The surface we're looking at belongs to a gamma-glutamylcyclotransferase from the fungal family Omphalotaceae. It is a patch of helices and loops, rich in arginine, with a few aromatic side chains mixed in, and a nanobody covers it. Every structure and every effect on binding that I describe is computed, not measured.

Here is the target: MSTSVTSPTLYFGYGSNIWRNQMERRCPESKFIGVGLLKDWRWFLNERGVANIANSEGNEVYGFIYELNARDEATLDRFEGAPDIYQKVYDVPVKVTVRSGKGPIDEGEIVNTMVYVDHEKVKDGKIREEYIARLHFAMEDGIKEGIPKEYFDKYFSPFVPSQV

And here is the starting nanobody: EVQLVESGGGTVQPGGSLRLSCEVSGTDFYLFLMGWDRQAPGKQRELVATITDTGDINYADSVKGRFAISRDKDKNTVYLEMNNLKPEDTAVYYCDVELYLRRSRGLFSSWGQGTQVTVSS

Computed backbone of the complex, before any changes:
């Protein structure tokens, strides 16, 4: 009797992993599903100077949905420092607002995702210098794939310096 | 604090070869992944090759069979052997790393200043 591998995980990335080059590097077998919208959460930079989210009625978070196999999820956990830095939150409902490519998930569908959240560092903080360029690459990819530019203007711009 | 130094770039004729290297130095870090990106003028930065701390290797389709990535764990150095070079390989090549800084207890992505590779007759 063979032991089956765990089912693929739908991962919702809301920070620098919106930069698809970075995500391809970290998770080479990941599949880009499309753009997701998470309602009643707020995007911010925390005390570590990196992206975080927290429950916040009336706010919203856009990001990318990726499908991960078990190998890439294990690797991503290492990159995210889970569980010590970020903790995994499961069954987070995200609406697919833009579907990339073909597959069984439809545009408009709400899917249960895994998300990395820092439950300890939840206060607004100053962006780490090295993170600035990565978030600008991420914003470019986000807009290209269909995240509204107005979302970044509203939620990222207060934290992320313009590129010179 | 981590520094990356690329070397080995230059100008070569079509069909030629180059070997890039990138040494990572600094204090109290652990390298999860090392790799190479490239960016040609007017184009998006693209992944070329990666190698993980466990030895897993991935290549972009455009370079498979022509490029080879390797690492020396003792020297924290990654290499890119580039063979059968074509004009479309002309770009700035960046060494990229994904690392954990133990004192900061933080995960970082970092890249070097880049090294120019030019393929022209």

I number straight along each chain, without an antibody numbering scheme. At the outset, the binder's CDR1 lies against the target's Arg25, Arg78 and Phe79. CDR2 reaches Arg25, Pro28, Arg71 and Arg78, while CDR3 runs from Arg25 and Arg26 across Phe79 to Arg128, Glu130 and Arg134. The framework joins in too. Each variant is made from, and compared with, the best design so far, which I'll call the reference.

We begin with N58E, R105G and L107F, which together are predicted to leave the nanobody a poorer binder. In CDR2, Glu58 rests on the target's Pro28 just as the asparagine does. In CDR3, Gly105 gives up a faint contact with the target's Arg48, while Phe107 spreads beyond Phe79 to Gly81 and Ile85. So touching more of the target is no guarantee, though we can't assign the loss to any one mutation.

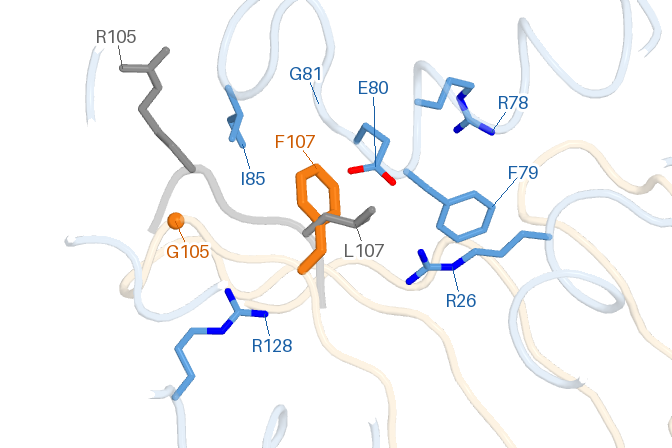
L107F and R105G near the target's Phe79, Gly81 and Ile85, with old side chains in gray, new ones in orange and target residues in blue. Here and below, any dashes link polar atoms that lie close in one sampled model; the text follows the consensus of the predictions, so the two can differ.

If we apply D56W, predicted binding goes down sharply. The binder's Asp56, in CDR2, forms a salt bridge with the target's Arg71, and with tryptophan there the complex has no reliable placement. The likely trouble is trading a small, complementary charge for a large, neutral ring.

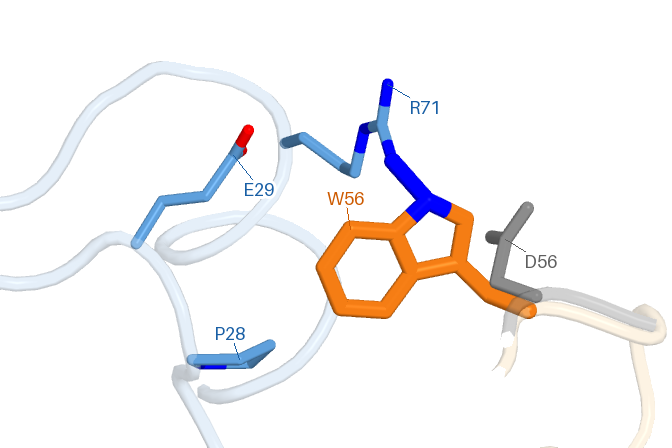
D56W beside the target's Pro28, Glu29 and Arg71.

Here's what L107V does: it raises predicted affinity. Leucine and valine both sit against the target's Phe79, and both make a backbone hydrogen bond to its Arg128, so the contacts don't explain the gain. Perhaps the shorter, beta-branched side chain fits more neatly or steadies CDR3. This variant becomes the reference.

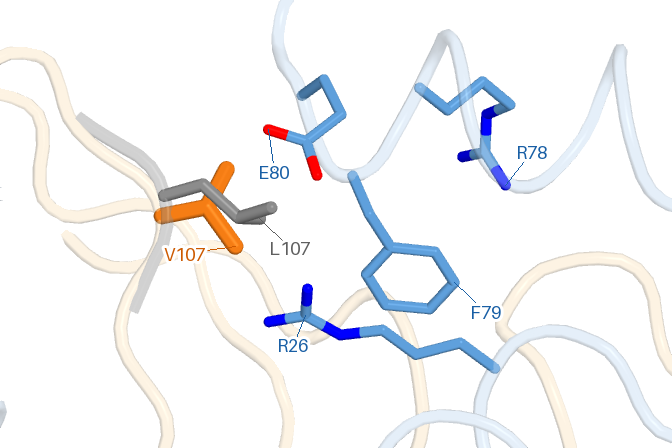
L107V with the target's Arg26, Arg78 and Phe79.

Against that reference, D53Q, V107M and F108M are predicted to make a far poorer binder. No dependable pose emerges. The mutations remove the charge that pairs the binder's Asp53 with the target's Arg78, and put flexible methionines where Val107 meets Phe79 and Phe108 meets Arg128 and Glu130. Any of these could be responsible.

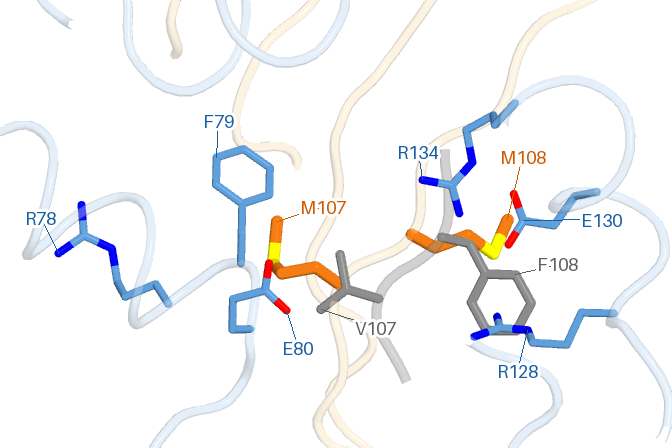
V107M and F108M near the target's Phe79, Arg128 and Glu130.

With D53G alone, we expect binding to go down. The salt bridge from CDR2 to the target's Arg78 disappears, and glycine makes no lasting contact in its place. The binder's Asp96 also stops packing against the target's Arg25. I infer that the charge pair is useful, although glycine may also loosen the loop.

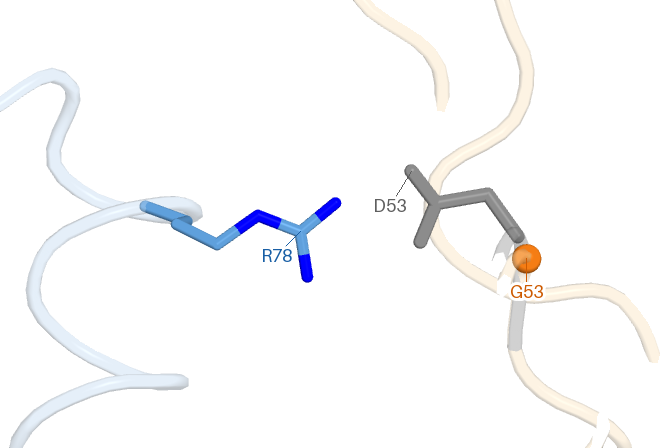
D53G opposite the target's Arg78.

What does F108N do? It lowers predicted affinity a great deal. The binder's Phe108 lies against the target's Arg128 and Glu130, and with asparagine the pose becomes uncertain. Those target residues are charged, but their side chains have hydrocarbon stretches that a ring can cover. A small amide probably can't do that job.

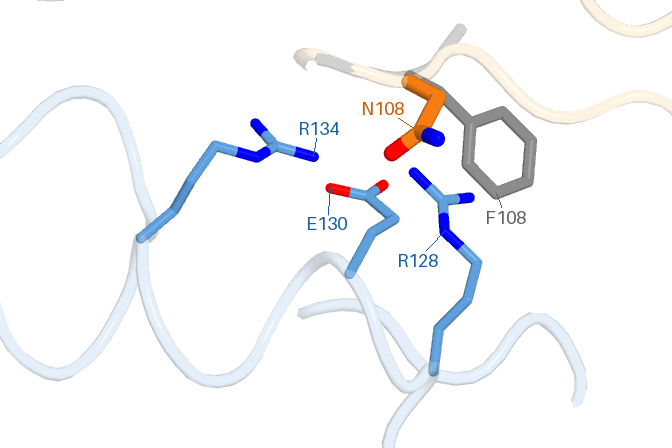
F108N, laid onto the reference's pose, with the target's Arg128, Glu130 and Arg134.

R105T is predicted to leave us with a better binder. The binder's Arg105 only grazes the target's Arg48 and Ile85, whereas threonine hydrogen-bonds to Arg48 and nestles against Ile85. A hydroxyl and a methyl suit that mixed pair, and removing a positive charge near an arginine may help too. The binder's Asp96 loses its packing on the target's Arg25, but the balance is favorable, and we carry Thr105 forward alongside Val107.

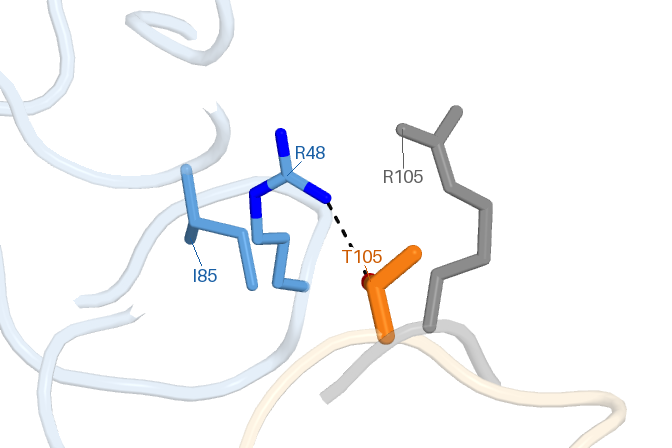
R105T with the target's Arg48 and Ile85.

Apply V107P, and computed binding falls. Proline keeps the contact with the target's Phe79 and the backbone hydrogen bond to Arg128. Elsewhere the binder even gains contacts, with Asp96 on the target's Arg25, Glu98 on Arg26 and Ser109 on Gln22. None of that accounts for a loss, though proline's ring may constrain CDR3 awkwardly.

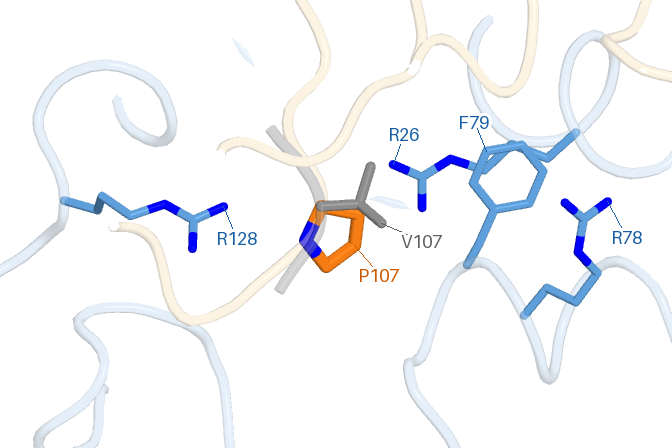
V107P among the target's Arg26, Phe79 and Arg128.

Here's the effect of F108T: predicted affinity drops. Threonine hydrogen-bonds to the target's Glu130 and Arg134, replacing the ring's packing on Arg128 and Glu130. The binder's Glu98 and Ser109 pick up contacts with the target's Arg26 and Gln22, but its Val107 loses the bond to Arg128, and its Thr50 and Ser109 stop packing on Arg25 and Arg134. The loss is milder than with asparagine, yet again a small polar residue seems a poor substitute for the ring.

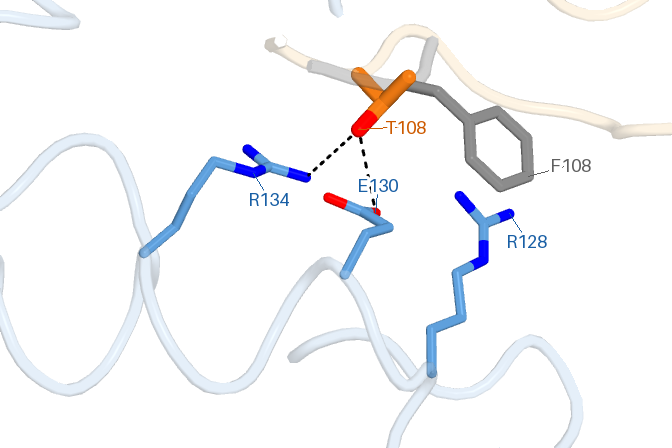
F108T facing the target's Arg128, Glu130 and Arg134.

L33P, D96I and S109Y together are predicted to give a much poorer binder. In the reference, Leu33 lies on the target's Arg25 and Phe79, Asp96 just brushes Arg25, and Ser109 meets Glu130 and Arg134. The variant has no convincing pose. Proline could distort CDR1, and isoleucine removes a negative charge near an arginine, but we can't separate the three effects.

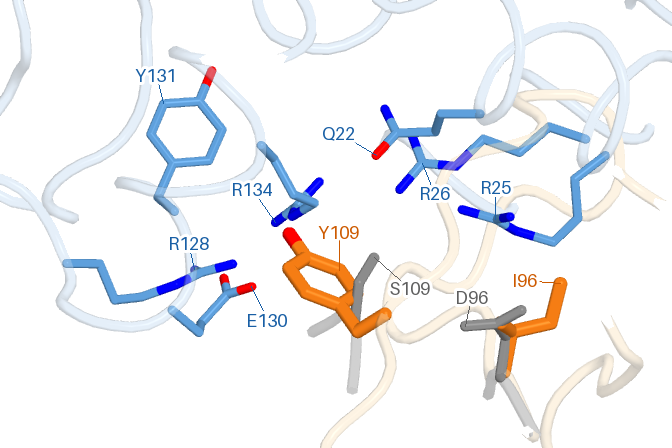
S109Y and D96I, laid onto the reference's pose, near the target's Arg25, Glu130 and Arg134.

If we apply T105Y, predicted binding stays about flat. Tyrosine gives up threonine's hydrogen bond to the target's Arg48, but lies against both Arg48 and Ile85 and makes a backbone hydrogen bond to Arg128. This looks like an even trade, suggesting room for neutral side chains of quite different sizes. The reference keeps its threonine.

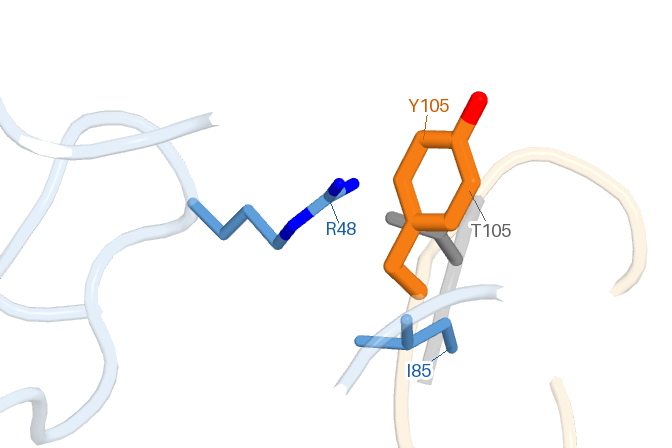
T105Y beside the target's Arg48 and Ile85.

Now L33K, T50M and V107W: they lower predicted affinity steeply. The binder's Leu33 and Thr50 both lean on the target's Arg25, and Leu33 and Val107 both touch its Phe79. After the mutations, no placement is trustworthy. Lysine brings positive charge toward an arginine, and the other two add bulk, so repulsion and crowding are both plausible.

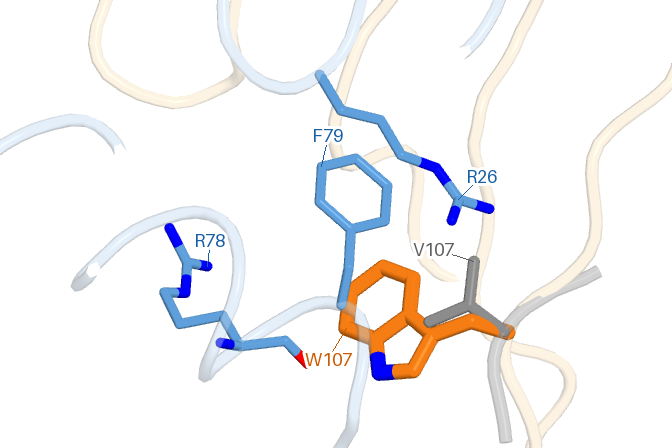
V107W near the target's Arg26, Arg78 and Phe79.

Against the reference, T50D is predicted to make a far poorer binder. Thr50, in CDR2, presses against the target's Arg25, and you might expect aspartate to form a salt bridge. Instead, there is no reliable pose. The binder already has Asp37, Asp96 and Glu98 around that arginine, so another carboxylate may crowd like charges together while sacrificing threonine's packing.

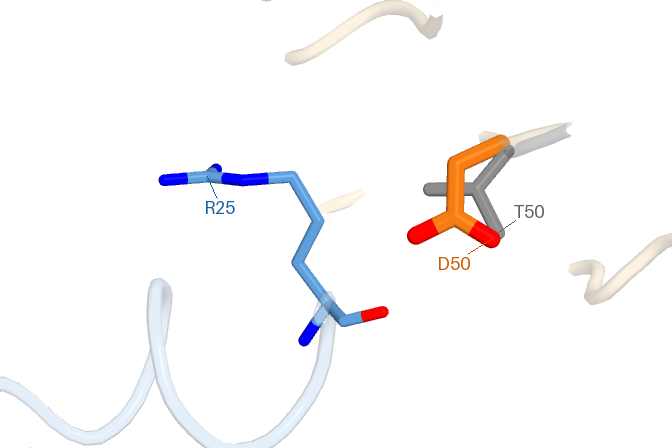
D replacing T in T50D, laid onto the reference's pose, beside the target's Arg25.

With G106P, V107S and F108L applied, we expect binding to go down a long way. Gly106 scarcely reaches the target's Ile85, whereas proline contacts Arg48 and Ile85 and makes a backbone bond to Arg128. Ser107 keeps valine's contacts and adds a hydrogen bond to the backbone of the target's Phe79, and the binder's Asp96 gains packing and a salt bridge with Arg25. Leu108, however, touches Glu130 without Arg128. Losing the ring fits our earlier results, but isn't isolated here.

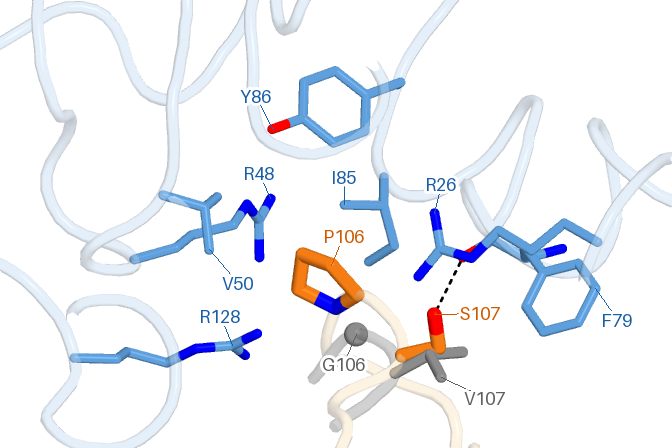
V107S and G106P with the target's Arg48, Phe79, Ile85 and Arg128.

Here's what L33F does: it lowers predicted affinity. Phenylalanine in this CDR1 position touches the target's Arg25 and Phe79 just as leucine does, and the binder's Ser109 gains a hydrogen bond to Arg134. The contacts offer no explanation, though the larger, stiffer ring may fit less comfortably.

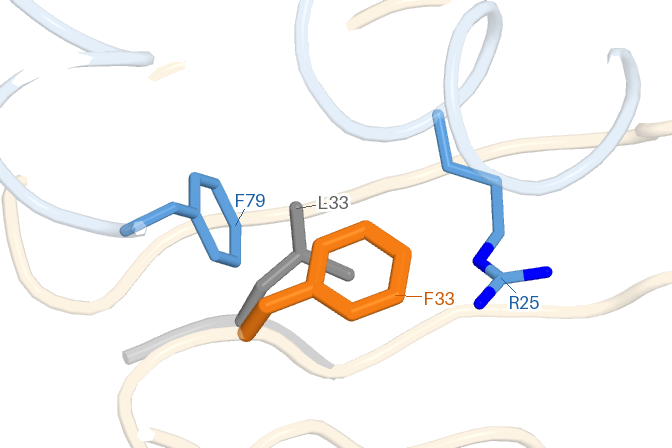
L33F next to the target's Arg25 and Phe79.

F32M, G106L and S109Y together are predicted to leave the nanobody a better binder. In CDR1, Met32 reaches the target's Arg78 as well as Phe79, where the reference's phenylalanine touches only Phe79. Leu106 swaps glycine's glancing contact with Ile85 for packing against the target's Val50 and Arg128. Tyr109 keeps serine's backbone bond to Glu130 and its contact with Arg134, and extends to Trp19 and Arg25.

Around them, the binder's Asp96 gains a salt bridge to the target's Arg25 as Asp37 loses its own. Its Glu98 gains packing on Arg26, while its Trp111 lets go of Trp19 and Arg134. Broader nonpolar coverage may explain the gain, but the credit belongs to the group. Notice that S109Y also appeared in a much poorer variant, so its companions matter. This becomes the reference.

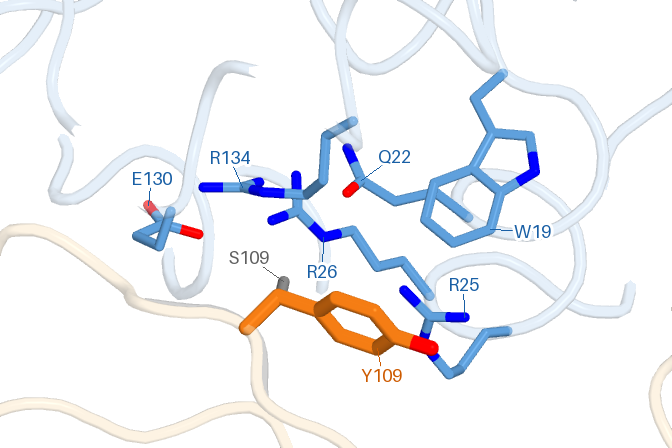
S109Y among the target's Trp19, Arg25, Glu130 and Arg134.

That design is the best overall. It carries F32M, R105T, G106L, L107V and S109Y, has a confidently modelled interface, and is predicted to bind far better than the starting nanobody.

Here is its sequence: EVQLVESGGGTVQPGGSLRLSCEVSGTDFYLMLMGWDRQAPGKQRELVATITDTGDINYADSVKGRFAISRDKDKNTVYLEMNNLKPEDTAVYYCDVELYLRRSTLVFYSWGQGTQVTVSS

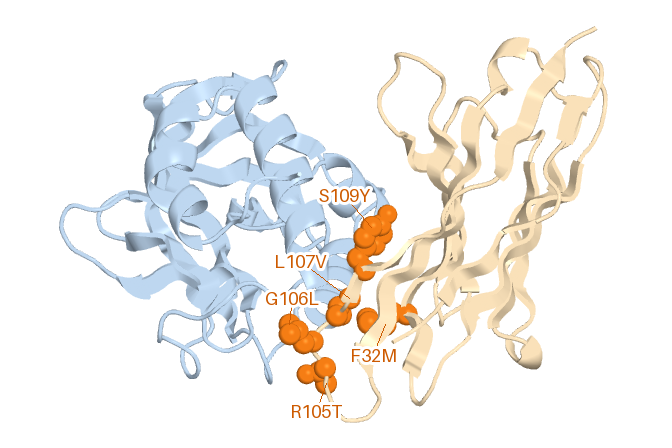
The final complex, with the target in pale blue, the binder in pale orange and side chains that differ from the start as orange spheres.

So what does this target want from a binder? The predictions favor well-placed acids facing its arginines: the binder's Asp53 for Arg78 and Asp56 for Arg71. Asp96 and Glu98 also form salt bridges, both with the target's Arg25 and Glu98 with Arg26, though neither was mutated alone.

They also favor fitted packing. On the binder, that means Leu33 and a compact Val107 against the target's Phe79, a neutral Thr50 against Arg25, and the ring of Phe108 over Arg128 and Glu130. At binder position 105, threonine is preferred to arginine, and tyrosine does about as well as threonine. Met32, Leu106 and Tyr109 are favored as a set.

The predictions argue against stripping the acids from CDR2, adding one at position 50, or putting phenylalanine at 33, proline at 107 or a small polar residue at 108. On this surface, an arginine needs a partner for its hydrocarbon stretch as well as for its charge, and extra contacts alone don't assure better predicted binding.